The surface that this binder covered was a face of beta sheet, where leucines, valines and a phenylalanine lay among threonines, with charged residues around the rim. It belonged to our target, a predicted enzyme of the cupin superfamily from Serpentinimonas maccroryi. Nothing here rests on measured binding; every structure and effect was predicted.

The target had this sequence: MSEHDLFRFGPLPSGEPELSRPRRDRRIAGLPLRQTWDLLDAPLQGARTFSTGLWRCEVGEWAIAFGPTEREVFTVLEGRCRIRRDDGSHVEAGPGQTIHIPPGFTGSFQVLEAVLKVYVIVE

The starting design, a helical minibinder of 92 residues, had this one: DEEEFLRTPAAREIRRALEAKAREIARRRGGRSLPWLIAFALRLLRILGLGDPRFPRLPLPLPLDDDDDVDDIIELQVAFAQAVVAYRQRQQ

Computed backbone of the complex, before any changes:
Amino acid sequence: MSEHDLFRFGPLPSGEPELSRPRRDRRIAGLPLRQTWDLLDAPLQGARTFSTGLWRCEVGEWAIAFGPTEREVFTVLEGRCRIRRDDGSHVEAGPGQTIHIPPGFTGSFQVLEAVLKVYVIVE
Amino acid sequence: DEEEFLRTPAAREIRRALEAKAREIARRRGGRSLPWLIAFALRLLRILGLGDPRFPRLPLPLPLDDDDDVDDIIELQVAFAQAVVAYRQRQQ
Repeated sequence: MSEHDLFRFGPLPSGEPELSRPRRDRRIAGLPLRQTWDLLDAPLQGARTFSTGLWRCEVGEWAIAFGPTEREVFTVLEGRCRIRRDDGSHVEAGPGQTIHIPPGFTGSFQVLEAVLKVYVIVE
Repeated sequence: DEEEFLRTPAAREIRRALEAKAREIARRRGGRSLPWLIAFALRLLRILGLGDPRFPRLPLPLPLDDDDDVDDIIELQVAFAQAVVAYRQRQQ
């Protein structure tokens, strides 16, 4: 039952993650460090790209605005987050739950408990 | 190593889940062959399951041509992630 159970999510893809924090002009709460392991990229028809990987983020919140062809589907492995709409409503995901952020979406990404997720982004 | 990883109980269970999803997609769509979906599912298992960049990257089996191909791949990735969570929860 050990650490051999598939792999460790988190800092564990053996390469260094790309580090980032939300831009100051989009930051709503906290100063969360984001870690991205982009493990597969592929071109798509129409000059779009497909990418998938692992992402870890500390507690915090920042504004997001998705492009007209940009979408993301992610499944939470650890932690809890909310995708908040401009009208104040939200969808929430904890472990095993999936969120789809559609093209053109505006609102915020709120991390309630430090998140580990597996994502697909098309853009 | 990759062969050792693929023999683990976790990898076997997750592969079965991915293959089941691939069969479901093939039955529903008819537009993408089952062998392609299986090959892609195994690639997801290797890349996301091992997470080790030292393994040679292989190109995707076929070009991604349209939004239906993207939707199929998203379904497979979600099936992968959900199987991982389910496995981890049973181990607790």

The binder's fifth helix ran across the sheet, with salt bridges near both ends, while its third helix and a long loop covered the region around the target's Leu39 and Leu44. This design began as the current lead, against which each mutant was compared.

## Mutant 1

G51S and R88A together had a strongly negative predicted effect. The binder's Gly51 had grazed a target loop, and its Arg88 had formed a salt bridge with the target's Glu78. Afterward, the binder could not be placed with confidence. Losing the charge pair may have mattered, as may losing glycine's flexibility.

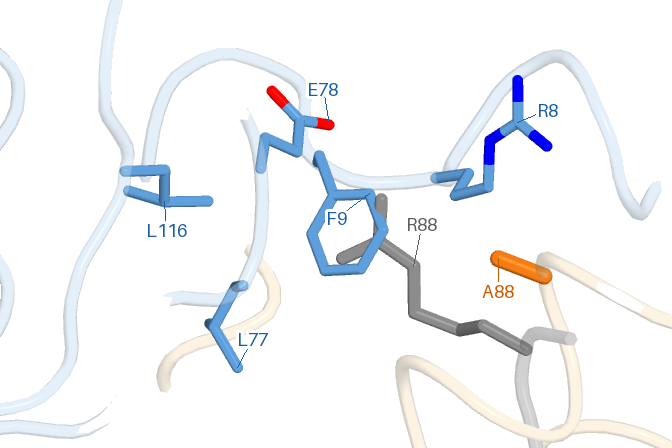
R88A is shown with the old side chain in gray, the new one in orange, and target residues including Phe9, Leu77 and Glu78 in blue. Here and below, any dashes link polar atoms that lie close in one sampled model; only those that persist from model to model count as bonds in the text.

## Mutant 2

For I14L, I74G and R88L, the predicted effect was strongly negative, and no reliable pose emerged. The binder's Ile14 had made no steady contact, but its Ile74 had rested on the target's Val73 and Val120. Glycine offered nothing to cover those valines, and leucine at 88 could not form a salt bridge; either loss might have been responsible.

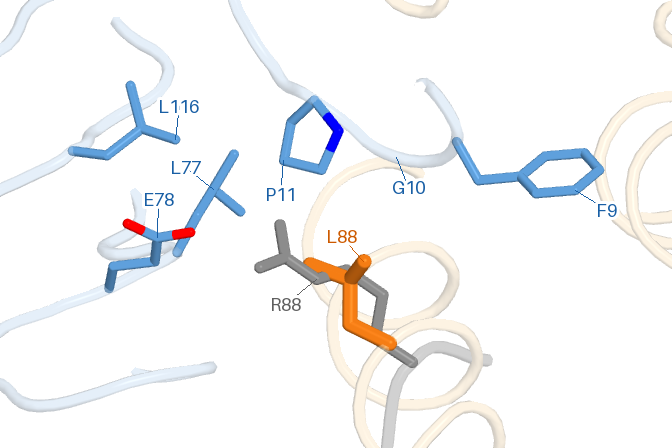
R88L is seen with the target's Phe9, Leu77 and Glu78.

## Mutant 3

The substitutions D52N, L64Y and Y87H gave a negative predicted effect. In the binder's long loop, Leu64 had nestled against the target's Leu44 and Phe50, whereas tyrosine only skimmed Leu44 and Gln45. The binder's Phe40 gained contact with the target's Thr52, and positions 52 and 87 changed little, so a poorly fitting ring at 64 seemed the likeliest cause.

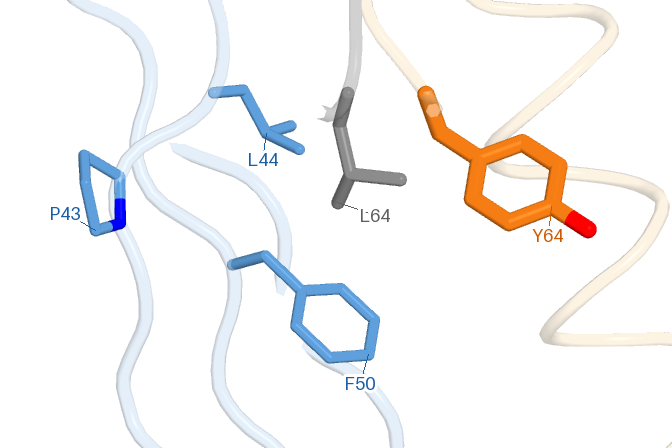
L64Y appears beside the target's Pro43, Leu44 and Phe50.

## Mutant 4

Next came I47W, D52T and V70S, with a strongly negative predicted effect. The binder's Ile47 had lain against the target's Leu39 and Leu40, its Val70 against the target's Leu44, and its Asp52 had brushed the target's Ser14. Tryptophan may have been too bulky, or serine too polar, but the mutant had no dependable pose to inspect.

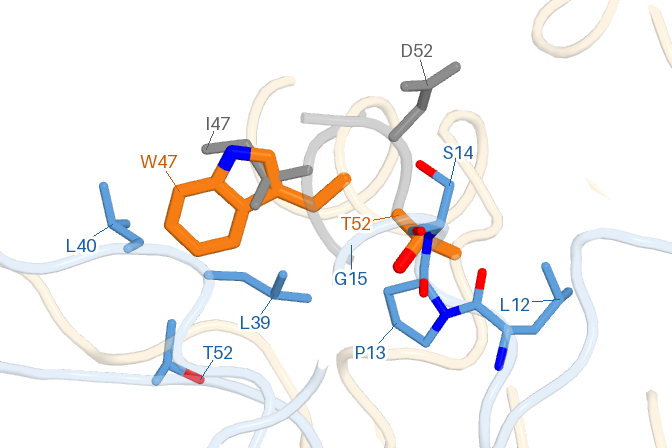
I47W and D52T are laid onto the earlier design's pose, near the target's Ser14, Leu39 and Leu40.

## Mutant 5

The predicted effect of P53M, Q77D and Q91M was strongly negative, leaving the binder's placement uncertain. Its Pro53 and Gln91 had been peripheral, but its Gln77 had touched the target's Val118 and Val120 and hydrogen-bonded to the backbone of Val118. Aspartate, shorter and charged, was plausibly costly to bury there.

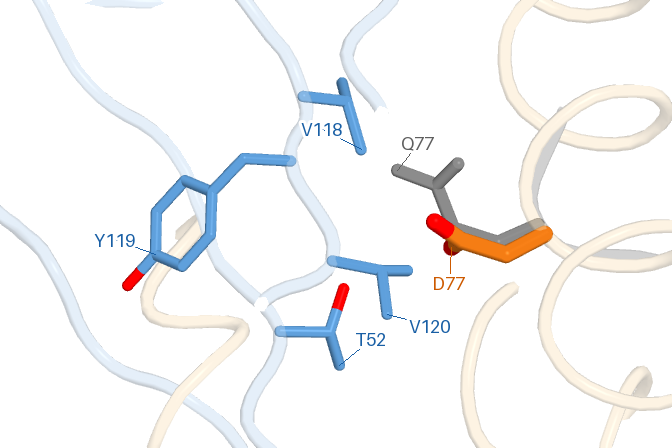
Q77D is laid onto the earlier design's pose, among the target's Thr52, Val118, Tyr119 and Val120.

## Mutant 6

Combining V70I, Q77L and Q82V produced a strongly negative predicted effect, without a trustworthy pose. Leucine at binder position 77 could not supply a side-chain hydrogen bond, which suggested a need for a polar group there. However, the mutant also enlarged the binder's Val70 beside the target's Leu44 and replaced its own lightly touching Gln82, so the cause stayed unresolved.

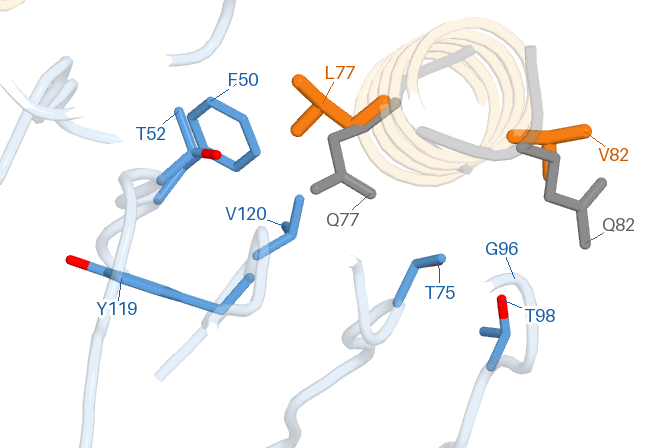
Q77L and Q82V are shown with the target's Thr52, Thr75, Gly96 and Val120.

## Mutant 7

P56L and Y87W together had a positive predicted effect. Neither position touched the target steadily, before or after, so their own contacts did not explain it. The pose shifted: the binder's Ile47 gained a backbone hydrogen bond with the target's Ser14 and contact with its Trp37, while the binder's Leu60 reached the target's Leu40. This mutant became the current lead, carrying both substitutions forward.

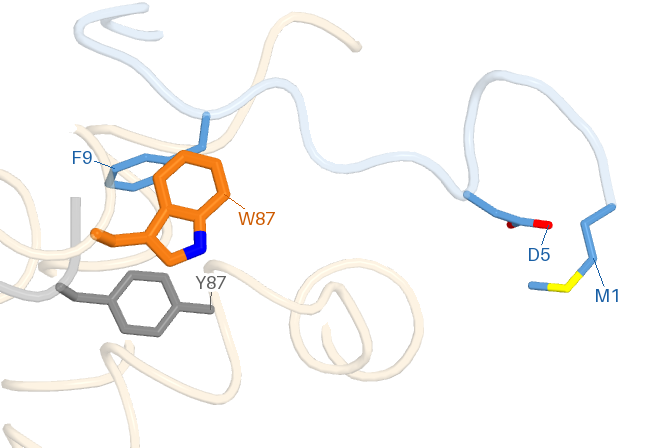
Y87W is seen with the target's Met1, Asp5 and Phe9.

## Mutant 8

With E4K, G49L and V84L, the predicted effect was negative. The binder's new Lys4 reached the target's His4, Leu49 only grazed the target, and Leu84 kept valine's contact with the target's Leu77. The binder moved, making some new contacts but pulling its Phe40 and Arg43 off the target's Leu39 and losing the bond to the target's Ser14. Extra bulk at 49 or 84 may have displaced it.

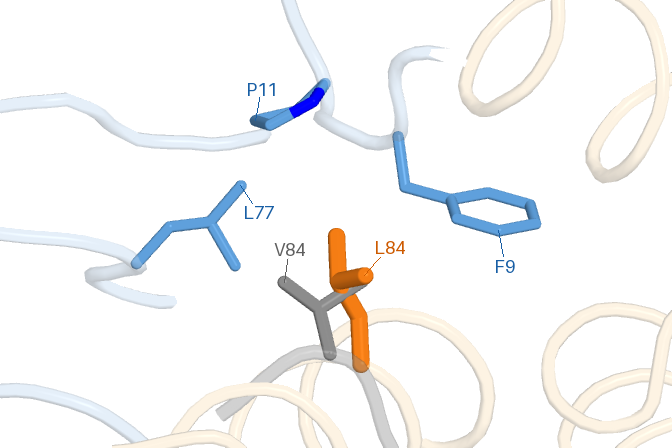
V84L appears near the target's Phe9, Pro11 and Leu77.

## Mutant 9

R54L, D66Y and A81Q brought a strongly negative predicted effect. Neither Leu54 nor Tyr66 of the binder held a steady contact. Its small Ala81 had sat against the target's Thr75 and Leu77, and glutamine there made hydrogen bonds to the target's Val73 and Thr75. Yet the pose changed, and contacts with the target's Leu39 and Ser14 were lost. Accommodating the longer side chain probably cost more than its bonds returned.

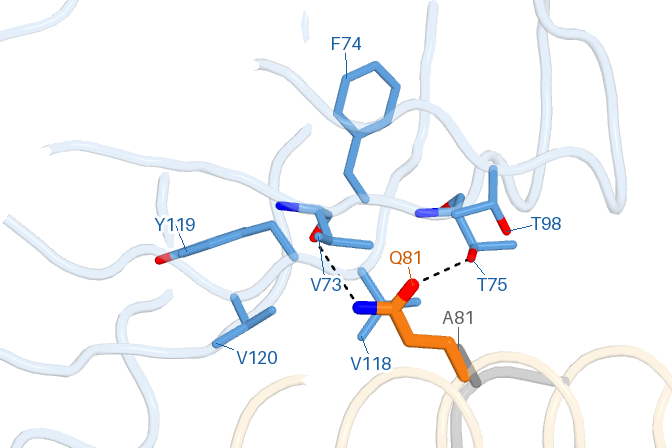
A81Q is shown by the target's Val73, Phe74, Thr75 and Val118, with the old binder laid onto the new pose.

## Mutant 10

The pair L48Y and G49Q was negative in its predicted effect. The binder's Leu48 had touched the target's Leu54 and Leu77; tyrosine spread further and hydrogen-bonded to the target's Thr52 and Gly53. The binder's Gln49 met the target's Phe9. Again the binder shifted and gave up earlier contacts with the target's Leu39 and Ser14, so local gains apparently came at the expense of overall fit.

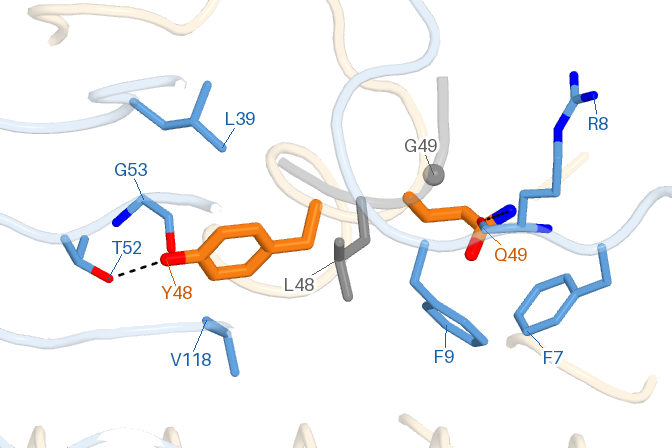
L48Y and G49Q are shown by the target's Phe9, Leu39, Thr52 and Gly53, with the old binder laid onto the new pose.

## Mutant 11

For L44M and V78I, the predicted effect was roughly neutral. Methionine at binder position 44 touched the target's Leu39 more lightly than leucine had, and isoleucine at 78, like valine, only brushed the target's Thr75 and Thr98. The bond to the target's Ser14 disappeared here too, suggesting that its loss alone had not caused the earlier setbacks. The current lead stayed.

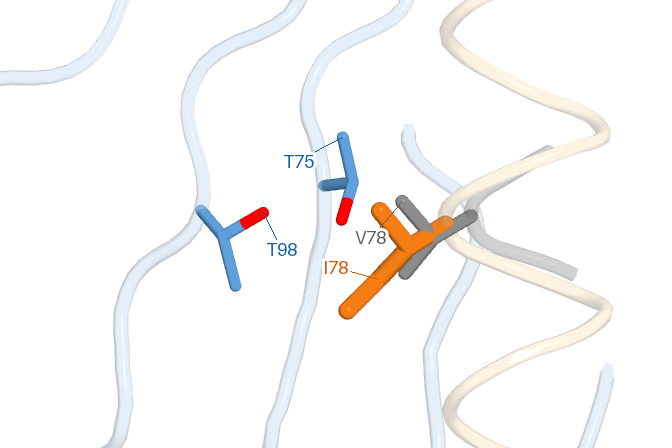
V78I appears beside the target's Thr75 and Thr98.

## Mutant 12

The predicted effect of L6R, I47L and I73V was positive. Binder position 6 stayed out of contact, and Val73 still met the target's Phe50. Leucine at 47 kept the target's Leu39 but traded its Ser14 and Trp37 for Gly53. Elsewhere, the binder's Arg46 and Leu56 reached the target's Pro13, and the binder's Asp65 made a backbone hydrogen bond with the target's Gln45. Modest reshaping of hydrophobic side chains may have let the binder settle better. All three substitutions entered the current lead.

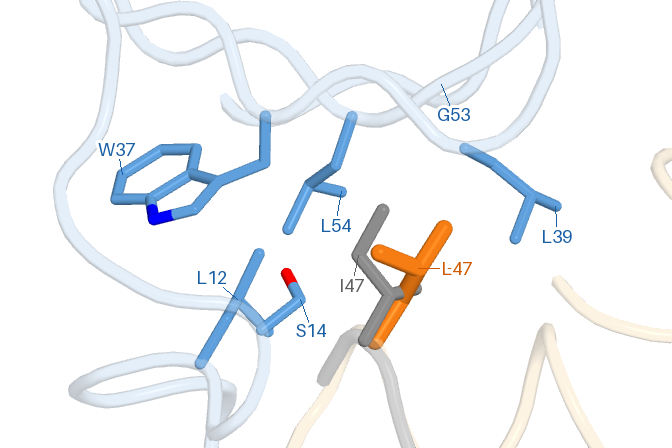
I47L is seen among the target's Ser14, Trp37, Leu39, Gly53 and Leu54.

## Mutant 13

Next came F40Y, D65E and Q77N, with a positive predicted effect. The binder's Tyr40 kept phenylalanine's contacts with the target's Leu39 and Thr52 and added a hydrogen bond to Thr52. Asparagine at 77 retained glutamine's bond to that threonine and contact with the target's Val118, though not the bond to its Tyr119. The binder's Glu65 preserved the backbone link, and its Leu44, Gln82 and Val85 gained contacts. Neutral polar partners seemed to suit the threonine's hydroxyl, although no substitution was tested alone. This mutant became the current lead.

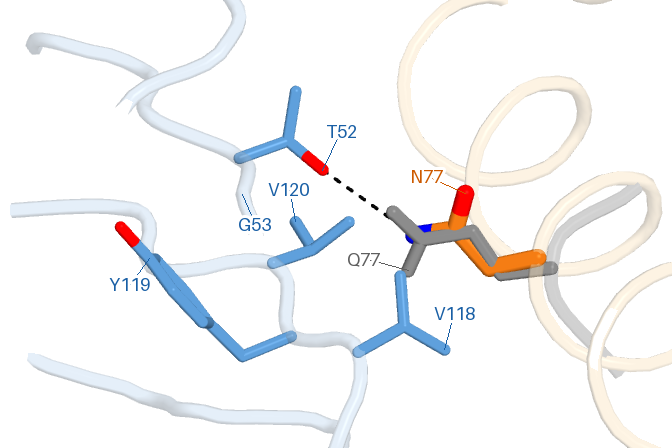
Q77N is shown with the target's Thr52, Val118 and Tyr119.

## Mutant 14

R46A and D66S had essentially no predicted effect. The binder's Arg46 had no steady contact in the current lead, and alanine only grazed the target's Ser14. Serine at 66 skimmed the target's Leu44 and Gln45, as aspartate had. Both charges appeared dispensable, and neither substitution was kept.

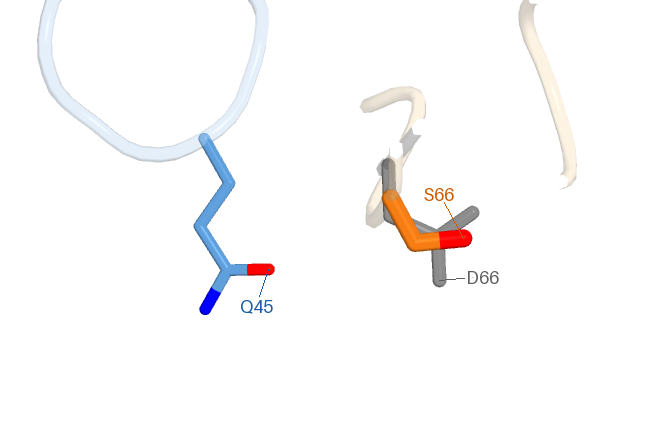
D66S appears next to the target's Gln45.

## Mutant 15

With F5I, V85Q and R88S, the predicted effect was negative. Binder position 5 made no steady contact. Its Val85 had covered the target's Leu77 and Pro95, whereas glutamine bonded to the proline's backbone and left the leucine. Serine at 88 lost arginine's contacts, by now only faint, and the binder's Gln82 and Trp87 each lost an interaction. Poorer hydrophobic cover was a plausible cause.

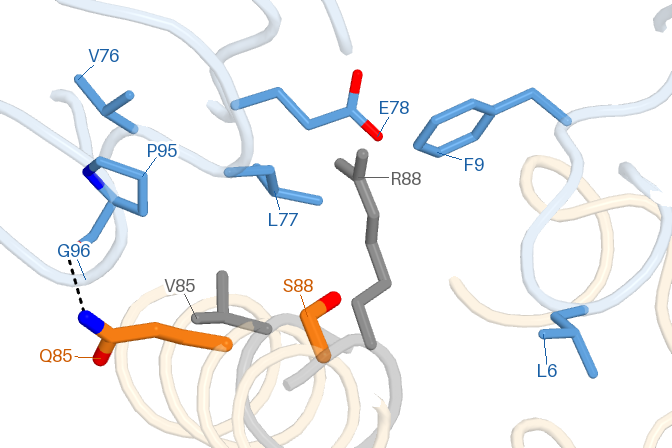
V85Q and R88S are seen with the target's Phe9, Leu77, Glu78 and Pro95.

## Mutant 16

G49A and V84E gave a negative predicted effect. The binder's Ala49 pressed against the target's Phe9, the pose shifted, and the binder's Trp87 lost that same ring. Glutamate at 84 still touched the target's Leu77, bringing a charge to a hydrophobic spot. Every replacement of the binder's Gly49 had accompanied a shift and a setback, hinting at limited room, though always alongside other substitutions.

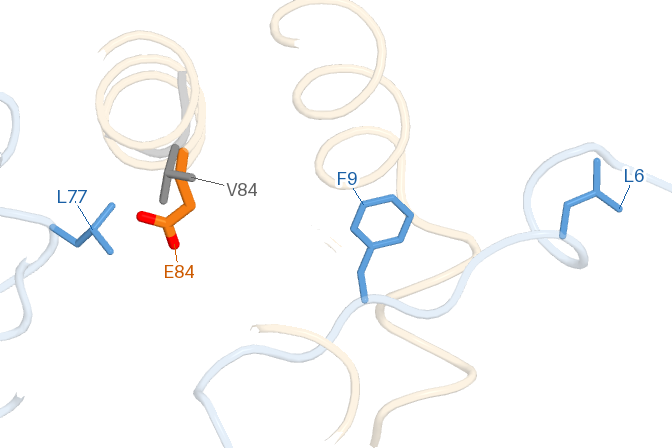
V84E is shown near the target's Leu6, Phe9 and Leu77.

## Mutant 17

The predicted effect of L48D and Q92M was about neutral. Aspartate at binder position 48 gave up leucine's contact with the target's Leu54, while position 92 remained out of contact. The binder's Arg43 and Phe80 gained interactions with the target's Leu39 and Pro11, respectively, perhaps compensating, although its own Leu60 left the target's Leu40. Neither substitution was retained.

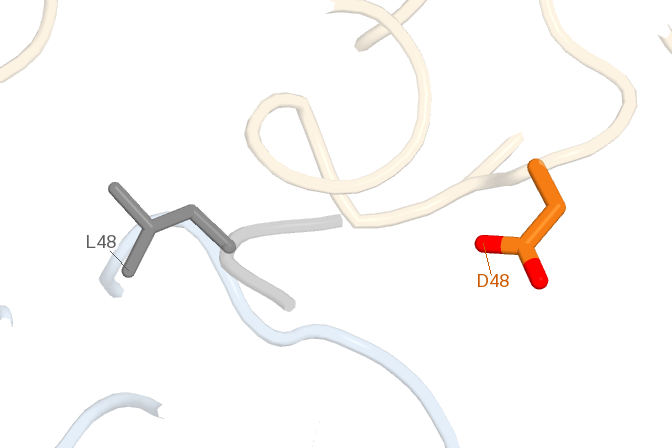
L48D is shown with the old binder laid onto the new pose and no target residue close enough to draw.

## What this target wanted from a binder

The best design overall was mutant 13, which carried L6R, F40Y, I47L, P56L, D65E, I73V, Q77N and Y87W. Relative to the start, their combined predicted effect was strongly positive, and the interface was modelled with confidence.

Its sequence was: DEEEFRRTPAAREIRRALEAKAREIARRRGGRSLPWLIAYALRLLRLLGLGDPRFLRLPLPLPLEDDDDVDDVIELNVAFAQAVVAWRQRQQ

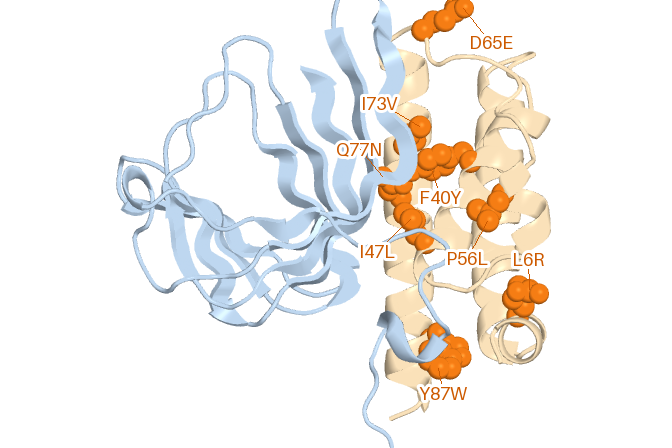
The whole final complex is shown with the target in pale blue, the binder in pale orange, and side chains that differ from the start as orange spheres.

The predictions favored compact hydrophobic side chains along the binder's fifth helix. Its Val70 and Val73 covered the target's Phe50, its Ile74 met the target's Val73 and Val120, and its Ala81, Val84 and Val85 surrounded the target's Leu77. Alongside, the binder's Tyr40, Leu44 and Leu47 gathered on the target's Leu39, its Leu64 lay on the target's Leu44 and Phe50, and its Leu50 and Trp87 met the target's Phe9.

Within that patch, the predictions favored neutral hydrogen-bonding groups, with the binder's Tyr40 and Asn77 both engaging the target's Thr52. At the rim, the binder's Asp67 paired with the target's Arg48, while its Glu65 backbone and Gln82 side chain bonded to the target's backbone.

The changes to avoid were less certain, because substitutions always came in groups. The predictions disfavored mutants with aspartate or leucine at binder position 77, large rings at 47, 48 or 64, added bulk at 49 or 81, or replacements of Val70, Ile74, Val84, Val85 or Arg88. On the whole, they favored modest reshaping of existing contacts over larger side chains that won new hydrogen bonds while the rest of the binder moved out of place.